An acidic helical surface is an awkward place to land a binder. Here, negatively charged side chains outnumber positive ones, and the greasy footholds between them are few. A binder has to offer hydroxyls and positive charge to the acids, save its own acids for the few basic residues, and still bury enough hydrophobic surface to hold on.

The target is the divalent-cation tolerance protein CutA from an unclassified member of candidate division Zixibacteria; the sequence shown may be one domain of it. The binder is a nanobody, a single antibody domain that grips with three loops. Nothing here was measured in a laboratory: the structures and the binding effects are all computational predictions. Residues are numbered sequentially along each chain.

Target sequence: MSAFRVVFVTVPKDKAEELSHEIIDTRLAACVNITGGVHSIYRWKGKIVKDEEALLIIKTATKKVESLIKFVKEKHSYDVPEVISLNIAEGNPDYLDWIDEETK

Starting nanobody: EVQLVESGGGLVQAGESLRLSCAASGSLSDAYIMGWYRQPPGKQREGVAAISSSDYTSYAESVKGRFAISKANAKNTVYLQMNSLRPEDTAVYYCKVWDGDEAYWGQGTQVTVSS

In silico complex, binder last:
């Protein structure tokens, strides 16, 4: 089980900067990459929905993930916000050490 | 443990201003978000404004341009300047601090705006 996670969050474009600052400023994550131009297609309540969104790519320690998910749920405008995490199997050890430092 | 004390609420007429203060005592980390939530009569609590330890601010759309949040780091105090108040701003206003792990809430202060 990895000590580090990548967490994906989709948000409205106009909320991405705010949420990212709040995540970093509370040490919930070491880094948030914001990428726009996310065209989402999905089924919701029996209908196909299309949205334009931003994707947050969040790098953090596994110990922070529960609090991060809770925070996103409280701040997110969607009924069921997309917040999912992936284990980081390996990486540049200096970068991983930095994540650990910034999430203390 | 962090304790929060709000002050500055009261009864005012529409168009007037109020300034709320929230003082944090106890062990506050250097990584936090402080802000204000409000609960209008018969409604759920909603976010109003927040400021992070790095001075990043955010506002609910309904208060942008009328309310301003600020902080005094040396006093662990956050302020909410509320200008051009409307009857719709009537609510109990709560201070909140979140340190990335625990949330702390004040007891609330009543703001009532009459026509």
């Amino acid at each position: 089980m990895s000590a580090f996670r990548v967490v994906f969050v989709t948000v409205p474009k106009d909320k991405a900067e705010e949420l990212s600052h709040e995540i970093i400023d509370t040490r919930l994550a070491a880094c948030v990459n914001i990428t726009g131009g996310v065209h989402s297609i999905y089924r919701w309540k029996g209908k196909i929905v299309k949205d334009e969104e931003a994707l947050l790519i969040i790098k953090t320690a596994t110990k922070k993930v529960e609090s991060l998910i809770k925070f996103v749920k409280e701040k997110h405008s969607y009924d069921v916000p997309e917040v999912i995490s992936l284990n980081i199997a390996e990486g540049n050890p200096d970068y991983l050490d930095w994540i650990d430092e910034e999430t203390k | 443990e962090v304790q929060l004390v709000e002050s500055g609420g009261g009864l005012v007429q529409a168009g007037e201003s109020l300034r709320l203060s929230c003082a944090a005592s106890g062990s506050l980390s250097d990584a936090y978000i402080m802000g204000w939530y409000r609960q209008p009569p018969g409604k759920q609590r909603e976010g109003v404004a927040a400021i992070s330890s790095s001075d990043y601010t955010s506002y609910a759309e309904s208060v942008k341009g009328r309310f301003a949040i600020s902080k005094a780091n040396a006093k662990n105090t956050v302020y909410l300047q509320m200008n051009s108040l409307r009857p719709e701003d009537t609510a109990v206003y709560y201070c909140k601090v979140w340190d990335g792990d625990e949330a702390y809430w004040g007891q609330g202060t009543q703001v009532t705006v009459s026509s």

In the starting model, the binder's first loop sets Asp30 against the target's Arg27 in a salt bridge, rests Ala31 on Thr26 and Arg27, pairs the backbone of Tyr32 with that of Asp25, and tucks Ile33 against Glu22, Thr26 and Phe71. The second loop is rich in hydroxyls: Ser52, Ser53 and Ser54 all hydrogen-bond to Asp25, Ser53 through the target's backbone, while Tyr56 and Ser58 cover the helix around Glu18. From the third loop, Lys96 pairs with the target's Glu74, and Trp98 lies over Thr26, Leu28 and Phe71. Each step below changed one or more binder residues in the best design so far.

The first step was a single swap in the first loop, Ile33Pro. The sequence containing Ile33Pro was predicted to bind the target far more loosely than the starting design, which stayed the best so far. Ile33 had been a greasy contact for the target's Phe71, flanked by Glu22 and Thr26. With proline there, the model no longer settled on a believable pose, so no new contacts can be read. Proline restricts the backbone, which may have disturbed the loop.

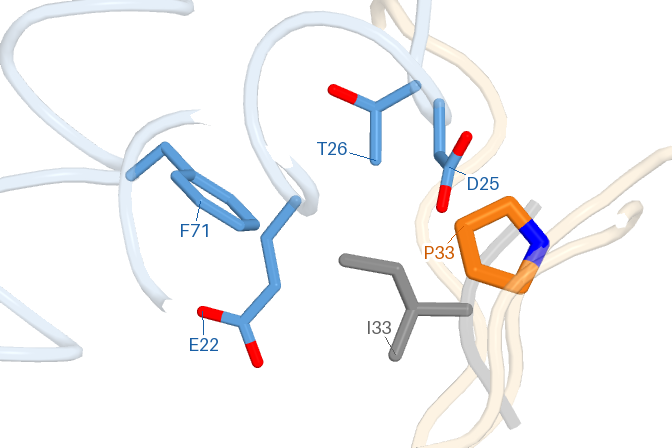
Ile33Pro near the target's Glu22, Asp25, Thr26 and Phe71, with the old side chain in gray, the new one in orange and the target's residues in blue. These views use one predicted model apiece and draw its polar contacts as dashes; only those that persist from model to model count as bonds in the text.

The next step made four swaps at once: Ala31Leu, Tyr32Trp, Tyr56Lys and Ser58Tyr. Introduced into the binder together, they gave a predicted affinity that was severely compromised, and the starting design was kept. Ala31 had touched the target's Thr26 and Arg27, while Tyr56 and Ser58 had both engaged Glu18. The variant's placement was too uncertain to show what replaced those contacts. Crowding is one plausible reason, since Ala31 and Ser58 both gave way to much larger side chains, but the swaps can't be separated.

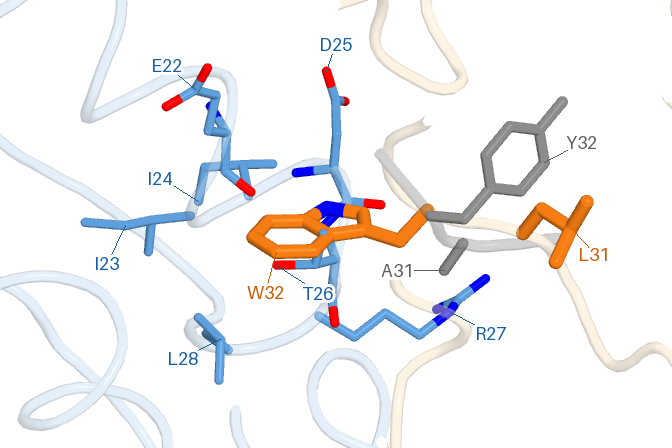
Ala31Leu and Tyr32Trp, laid onto the earlier design's pose, near the target's Asp25, Thr26 and Arg27.

Then came Ala31Gly, Ile33Arg and Tyr56Trp. Predicted binding after these swaps was far worse than that of the best design so far, still the starting one. Ile33 had sat against the target's Phe71, and Tyr56 had lain across Glu17, Glu18 and His21 while hydrogen-bonding to the backbone of Glu18. None of this could be traced in the variant, whose pose was unreliable. Arginine has a charge to satisfy where isoleucine had only grease to bury, which may have hurt, though the other two swaps may share the blame.

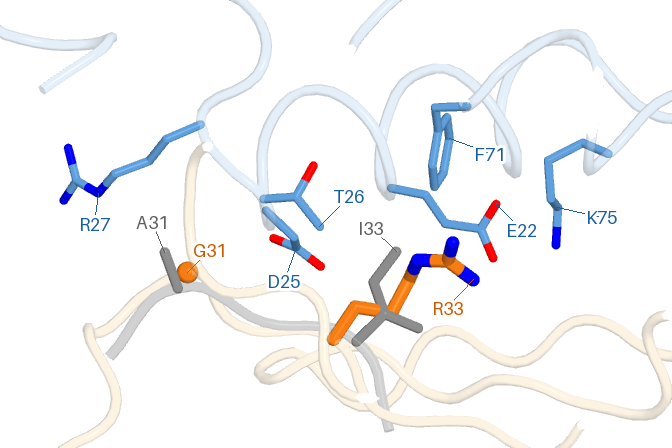
Ala31Gly and Ile33Arg near the target's Glu22, Thr26, Arg27 and Phe71.

A single swap in the second loop followed: Ser52Pro. The sequence containing Ser52Pro was predicted to bind the target far more loosely, so the starting design stood. Ser52 had both touched the target's Asp25 and hydrogen-bonded to it. Proline has no hydroxyl with which to replace that bond, a likely part of the loss. The model gave no dependable pose for the variant, so the rest of the interface can't be compared.

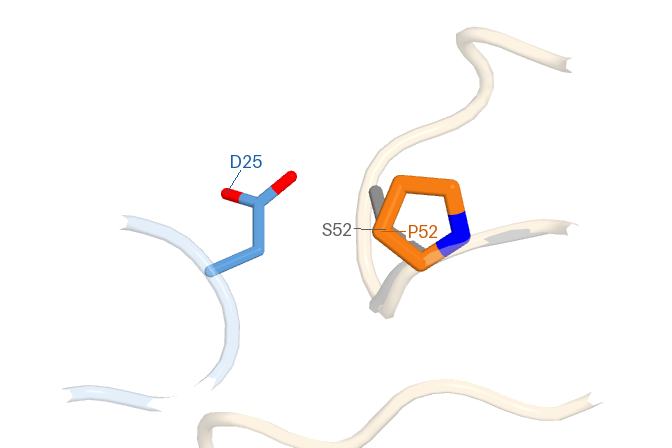
Ser52Pro, laid onto the earlier design's pose, beside the target's Asp25.

The following step combined Ile33Ser, Ser52His and Ser58Lys. Introduced into the binder, the three swaps gave a predicted affinity that was badly compromised, and the design to beat didn't change. The original Ile33 had met the target's Phe71, Ser52 had bonded to Asp25, and Ser58 had bonded to Glu18. On charge alone, a lysine near Glu18 looks reasonable. But serine at position 33 gives up hydrophobic surface facing Phe71, which may have cost more. With no trustworthy pose, that remains a guess.

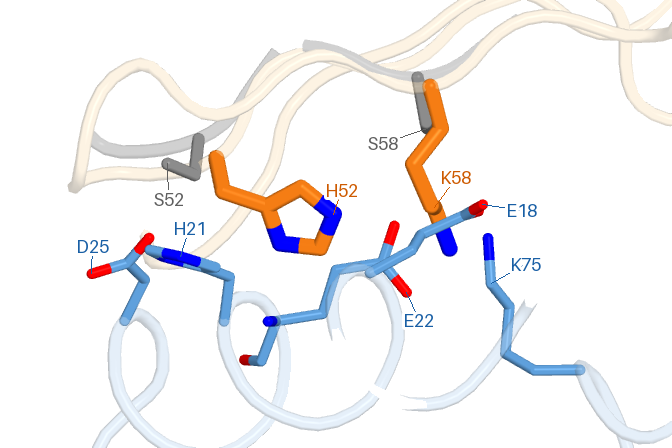
Ser52His and Ser58Lys, laid onto the earlier design's pose, near the target's Glu18, His21, Glu22 and Asp25.

Next, three neighbors in the first loop changed together: Asp30Gln, Ala31Thr and Tyr32Leu. Predicted binding after these swaps was far worse than that of the starting design, which remained the best so far. Asp30 had made a salt bridge with the target's Arg27. Glutamine is polar but uncharged, so it can't restore that pairing, and this may explain part of the drop. Ala31 had rested on Thr26 and Arg27, and Tyr32 had used its backbone to reach Asp25. The fate of those contacts is unknown, because the modelled complex was not reliable.

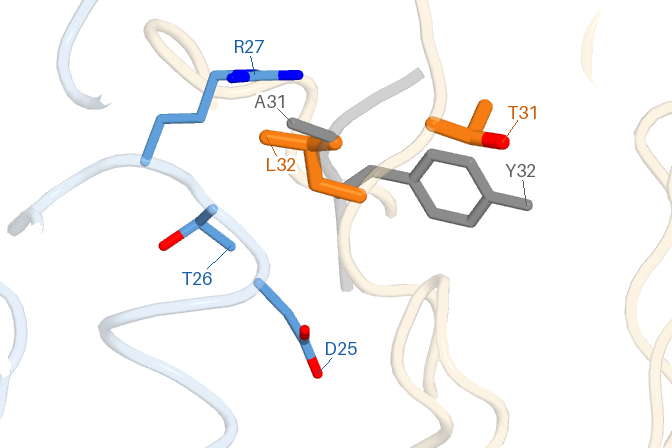
Ala31Thr and Tyr32Leu, laid onto the earlier design's pose, near the target's Asp25, Thr26 and Arg27.

The step after that reached into two loops with Ser54Tyr, Asp99Tyr and Gly100Pro. The sequence containing these swaps was predicted to bind the target far more loosely, and it was set aside. Ser54 had hydrogen-bonded to the target's Asp25. Asp99 and Gly100 had made only slight contact, Asp99 with Thr26 and Gly100 with Thr26, Leu28 and Ser67. Two tyrosines bring a lot of bulk to places that held small or lightly touching residues, a possible source of trouble. No clear pose emerged to test the idea.

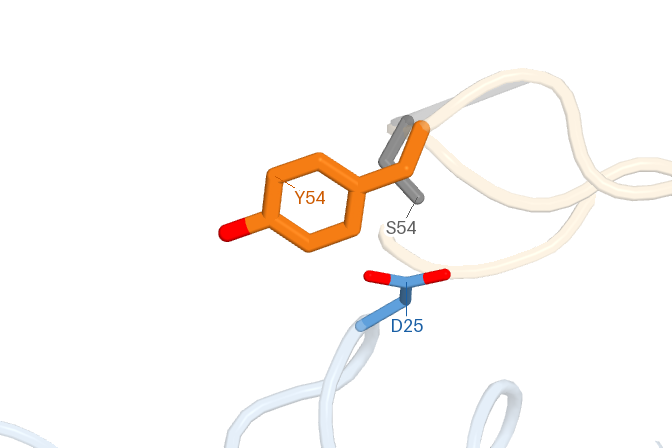
Ser54Tyr, laid onto the earlier design's pose, beside the target's Asp25.

Ser52Tyr, Ser58Asn, Asp99Asn and Gly100Leu were tried next. Introduced into the binder, they gave a predicted affinity that was heavily compromised, leaving the starting design in place. Ser52 and Ser58 had been compact partners for the target's Asp25 and Glu18, while Asp99 and Gly100 had sat at the edge of the contact. The large side chains now at positions 52 and 100 may not have fitted. The prediction was too unsure of the binding pose to say which swap mattered most.

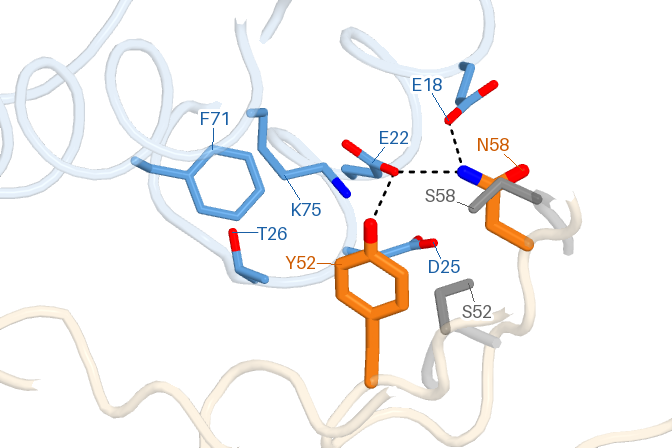
Ser52Tyr and Ser58Asn near the target's Glu18, Glu22, Asp25 and Phe71.

A lone swap in the third loop came next: Trp98Phe. Predicted binding after Trp98Phe was better than that of the starting design, so this variant became the best design so far. Trp98 had lain over the target's Thr26, Leu28 and Phe71, and Phe98 covered the same three residues. Phenylalanine is smaller but still aromatic and greasy, so it may simply fit this patch more comfortably. The list of contacts, being unchanged, doesn't prove it.

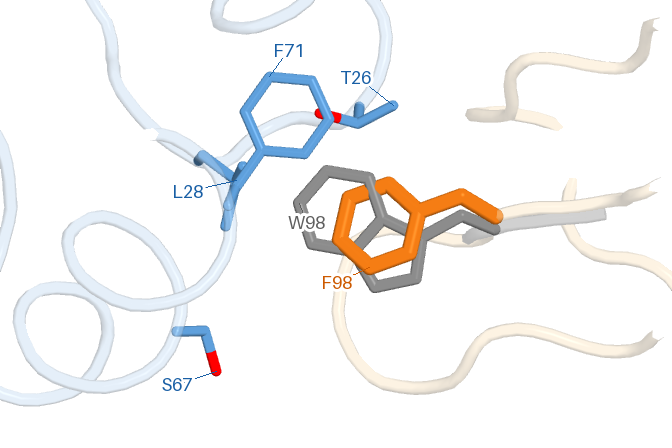
Trp98Phe near the target's Thr26, Leu28, Ser67 and Phe71.

With Phe98 carried forward, the next step made Ala31Phe, Tyr32Trp, Ile33Trp and Gly100Arg. The sequence containing these swaps was predicted to bind the target far more loosely than the Phe98 design, which was retained. Ala31 had touched Thr26 and Arg27 of the target, and Ile33 had filled a spot by Glu22, Thr26 and Phe71. All four replacements are larger than the originals, so overcrowding is a fair suspicion. The model offered no firm pose in which to look for it.

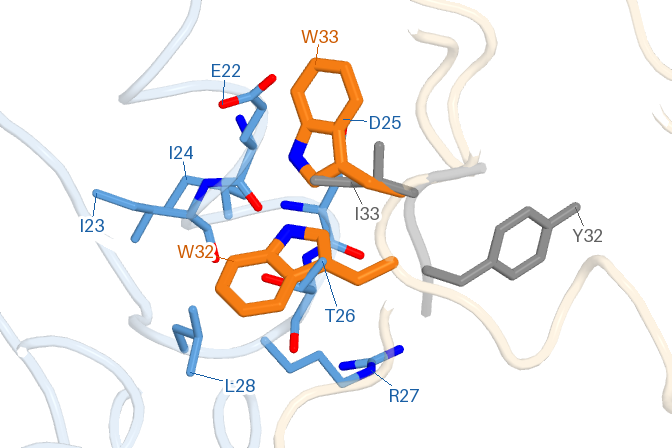
Tyr32Trp and Ile33Trp, laid onto the earlier design's pose, near the target's Glu22, Asp25, Thr26 and Arg27.

Another group followed: Ala31Gly, Ile33Leu, Ser58Thr and Ala103Thr. Introduced into the binder, these swaps gave a predicted affinity that was improved, and all four were carried forward. Gly31 made only light contact with the target's Asp25, Thr26 and Arg27, less than alanine had. Leu33 kept its hold on Glu22 and Phe71 but let go of Thr26. Thr58 stayed against Glu18, as serine had, and position 103 made no steady contact before or after. The changes were conservative in size and polarity, which may be why the interface tolerated them, but the contacts don't explain the gain or say which swap produced it.

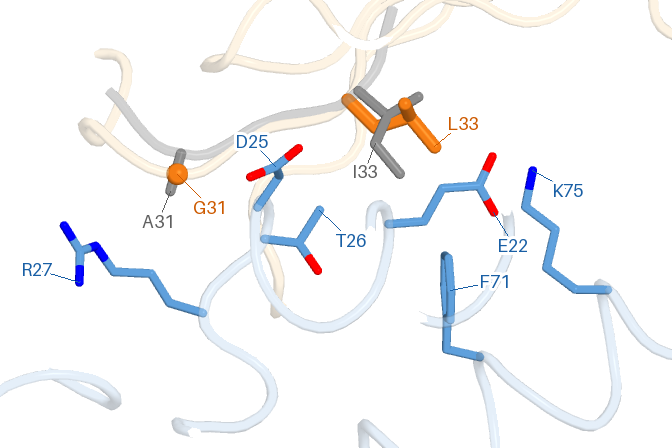
Ala31Gly and Ile33Leu near the target's Glu22, Asp25, Thr26, Arg27 and Phe71.

Built on that design, the next step introduced Ser53Asp, Tyr56Met and Phe98Tyr. Predicted binding after these swaps was far worse than that of the best design so far, and none was kept. Ser53 had hydrogen-bonded to the backbone of the target's Asp25, Tyr56 had covered Glu18 and His21, and Phe98 had rested on Thr26, Leu28 and Phe71. An aspartate at position 53 puts a negative charge close to Asp25, and repulsion may have contributed. The pose was too doubtful to weigh it against the other two changes.

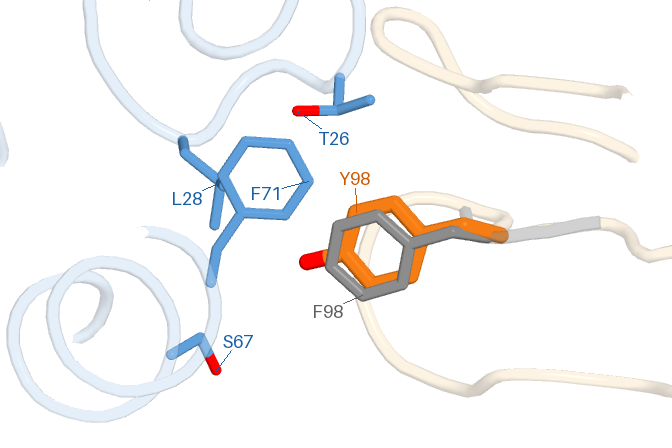
Phe98Tyr, laid onto the earlier design's pose, near the target's Thr26, Leu28, Ser67 and Phe71.

Ser52Thr, Asp55Gly and Asp99Ser came next. The sequence containing these swaps was predicted to bind the target more tightly, and it became the best design so far. Thr52 kept the hydrogen bond to the target's Asp25 and added contact with Glu22. Neither Gly55 nor Ser99 made steady contact; the old Asp99 had only grazed Thr26. Elsewhere, Asp30 now lay against Arg27, Lys96 paired with Glu74, and Asp101 settled on Lys64. Removing two acids from the binder may have eased repulsion from this acidic surface, though the three swaps were never tested apart.

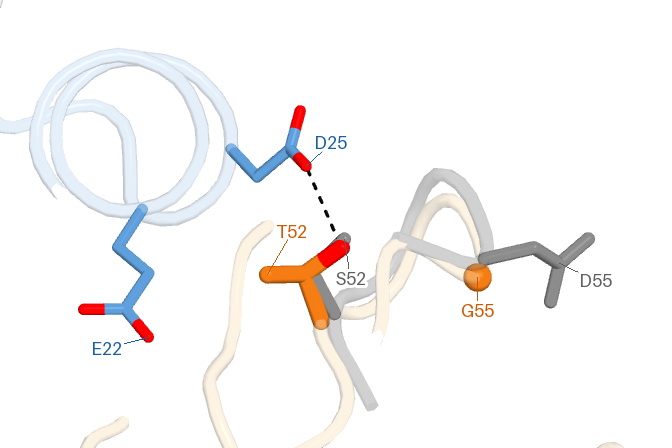
Ser52Thr and Asp55Gly near the target's Glu22 and Asp25.

A single swap, Tyr32Gln, was next. Introduced into the binder, Tyr32Gln gave a predicted affinity that was compromised, so Tyr32 was retained. The backbone pairing with the target's Asp25 survived, as it doesn't depend on the side chain. What disappeared was at a distance: Asp30 no longer lay against Arg27, nor Asp101 against Lys64. Tyrosine's bulky ring may help to hold the neighboring loops in place, a role glutamine would fill poorly.

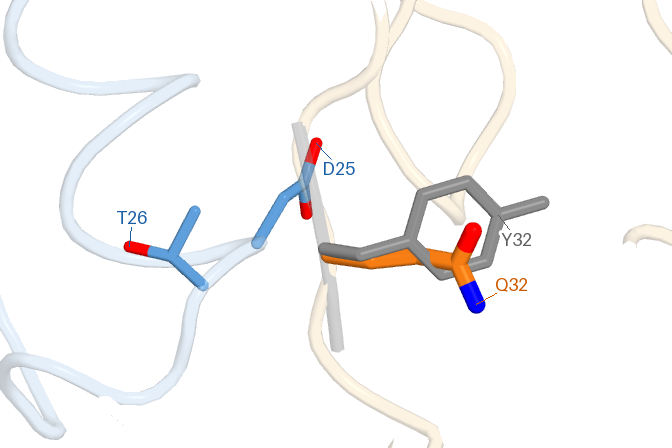
Tyr32Gln near the target's Asp25 and Thr26.

Position 56 was then changed by itself, with Tyr56Asp. Predicted binding after Tyr56Asp was far worse than that of the best design so far, which stood unchanged. Tyr56 had lain against the target's Glu18 and His21. Asp56 did hydrogen-bond to His21, but it also brought its negative charge close to Asp25, and that repulsion is a likely cause of the loss. The whole binder shifted in the model, and both Asp30's contact with Arg27 and Ser53's hydrogen bond to the backbone of Asp25 were lost.

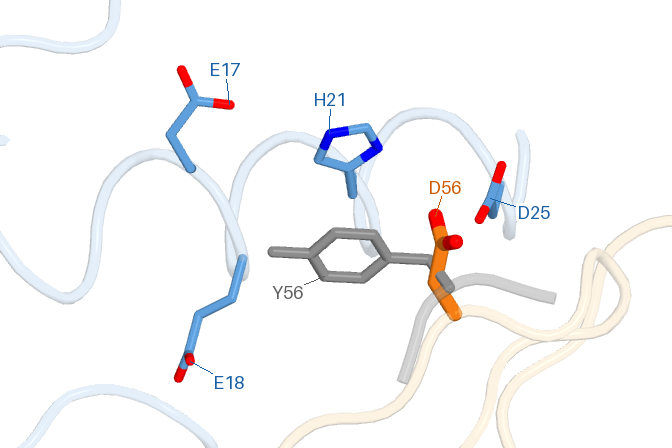
Tyr56Asp near the target's Glu17, Glu18, His21 and Asp25.

Another single swap followed, Phe98Leu. The sequence containing Phe98Leu was predicted to bind the target more loosely, and Phe98 stayed. Leucine still touched the target's Thr26 and Phe71 but lost Leu28. It is greasy, like phenylalanine, but lacks the flat aromatic ring, so it probably covers this patch less fully.

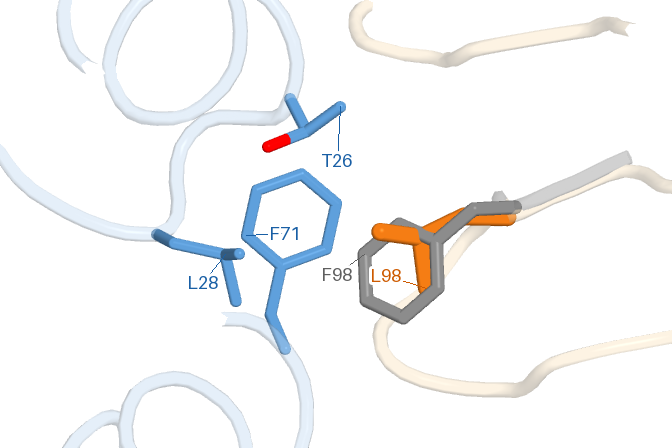
Phe98Leu near the target's Thr26, Leu28 and Phe71.

The next step grouped Asp30Tyr, Tyr32Trp, Ser53Arg and Ser54Asp. Introduced into the binder, they gave a predicted affinity that was drastically compromised, and the best design so far was unchanged. Asp30 had both touched the target's Arg27 and formed a salt bridge with it, while Ser53 and Ser54 had hydrogen-bonded to Asp25. Tyrosine at position 30 can't supply the lost negative charge, a probable part of the cost. No convincing pose was found, so the effects of the other swaps stay hidden.

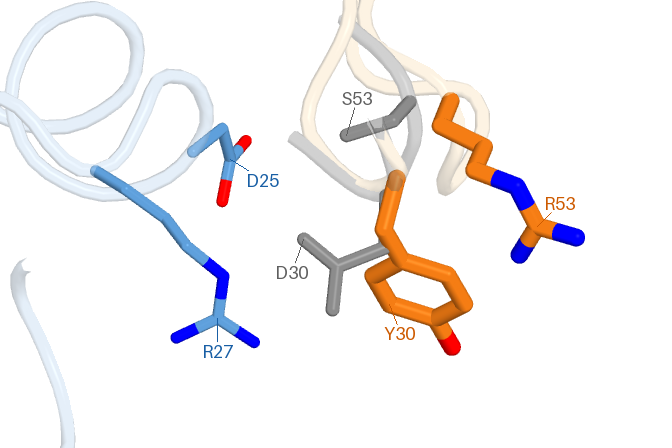
Asp30Tyr and Ser53Arg, laid onto the earlier design's pose, near the target's Asp25 and Arg27.

The last step combined Asp30Ser, Ser54Tyr, Thr58Ile and Asp101Tyr. Predicted binding after these swaps was far worse than that of the best design so far, and they were dropped. Asp30 had paired with the target's Arg27, and Asp101 with Lys64, where it also touched Ser67. Both acids were replaced by uncharged residues, so two salt bridges were probably given up together. The model couldn't place the variant with confidence, and the shares of Ser54Tyr and Thr58Ile are unknown.

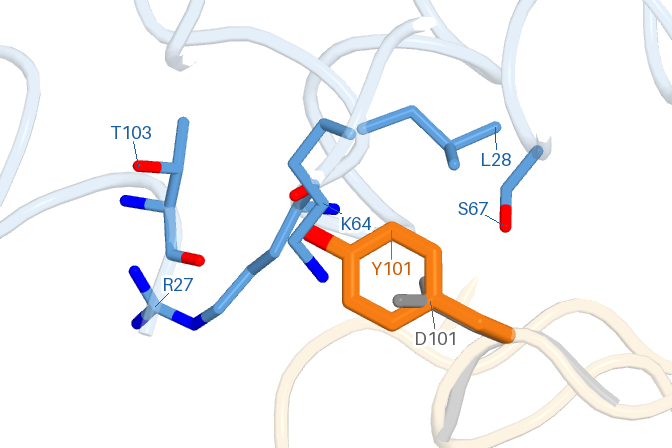
Asp101Tyr, laid onto the earlier design's pose, near the target's Arg27, Leu28, Lys64 and Ser67.

The best design overall is therefore the one that gained Ser52Thr, Asp55Gly and Asp99Ser, on top of Trp98Phe and the group Ala31Gly, Ile33Leu, Ser58Thr and Ala103Thr. Its predicted binding is far better than that of the starting nanobody, though confidence in its modelled interface is only moderate.

Final nanobody: EVQLVESGGGLVQAGESLRLSCAASGSLSDGYLMGWYRQPPGKQREGVAAITSSGYTTYAESVKGRFAISKANAKNTVYLQMNSLRPEDTAVYYCKVFSGDETYWGQGTQVTVSS

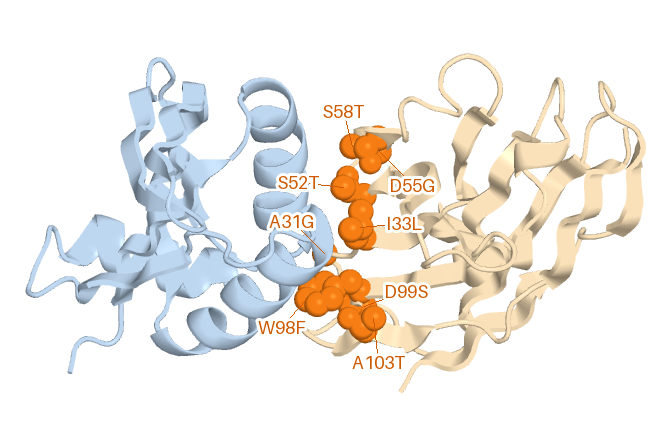
The whole final complex, with the target in pale blue, the binder in pale orange and the side chains that differ from the start shown as orange spheres.

What does this target want from a binder? The predictions favor matching charge to charge. The binder's Asp30 and Asp101 face the target's Arg27 and Lys64, and Lys96 faces Glu74. Every step that neutralized Asp30 fared far worse, as did the one that replaced Asp101, though always alongside other swaps. Lys96 was never varied, so its value is inferred from its contact alone.

Around the target's Asp25, the predictions favor small side chains with hydroxyls: threonine at position 52 and serines at 53 and 54. Proline at 52 failed by itself in the model; larger or charged replacements at these positions failed only in company. Added acids look risky here, and Tyr56Asp, tested alone, gives the clearest warning. Tyrosine is the best choice seen at position 56. At 58, a compact threonine against Glu18 was part of a favorable group.

The greasy contacts call for restraint. Position 33 seems to want a mid-sized hydrophobic residue facing Phe71: leucine came in with a group that helped, while proline alone was strongly disfavored. At position 98, the single swaps favor phenylalanine over both tryptophan and leucine, which points to an aromatic ring of modest size. Tyr32 is worth keeping too, even though its direct bond to the target comes from the backbone. Finally, bulky residues at positions 31 and 100 appeared only in steps that did far worse, so the safer course is to keep those spots small, while remembering that neither was tested alone.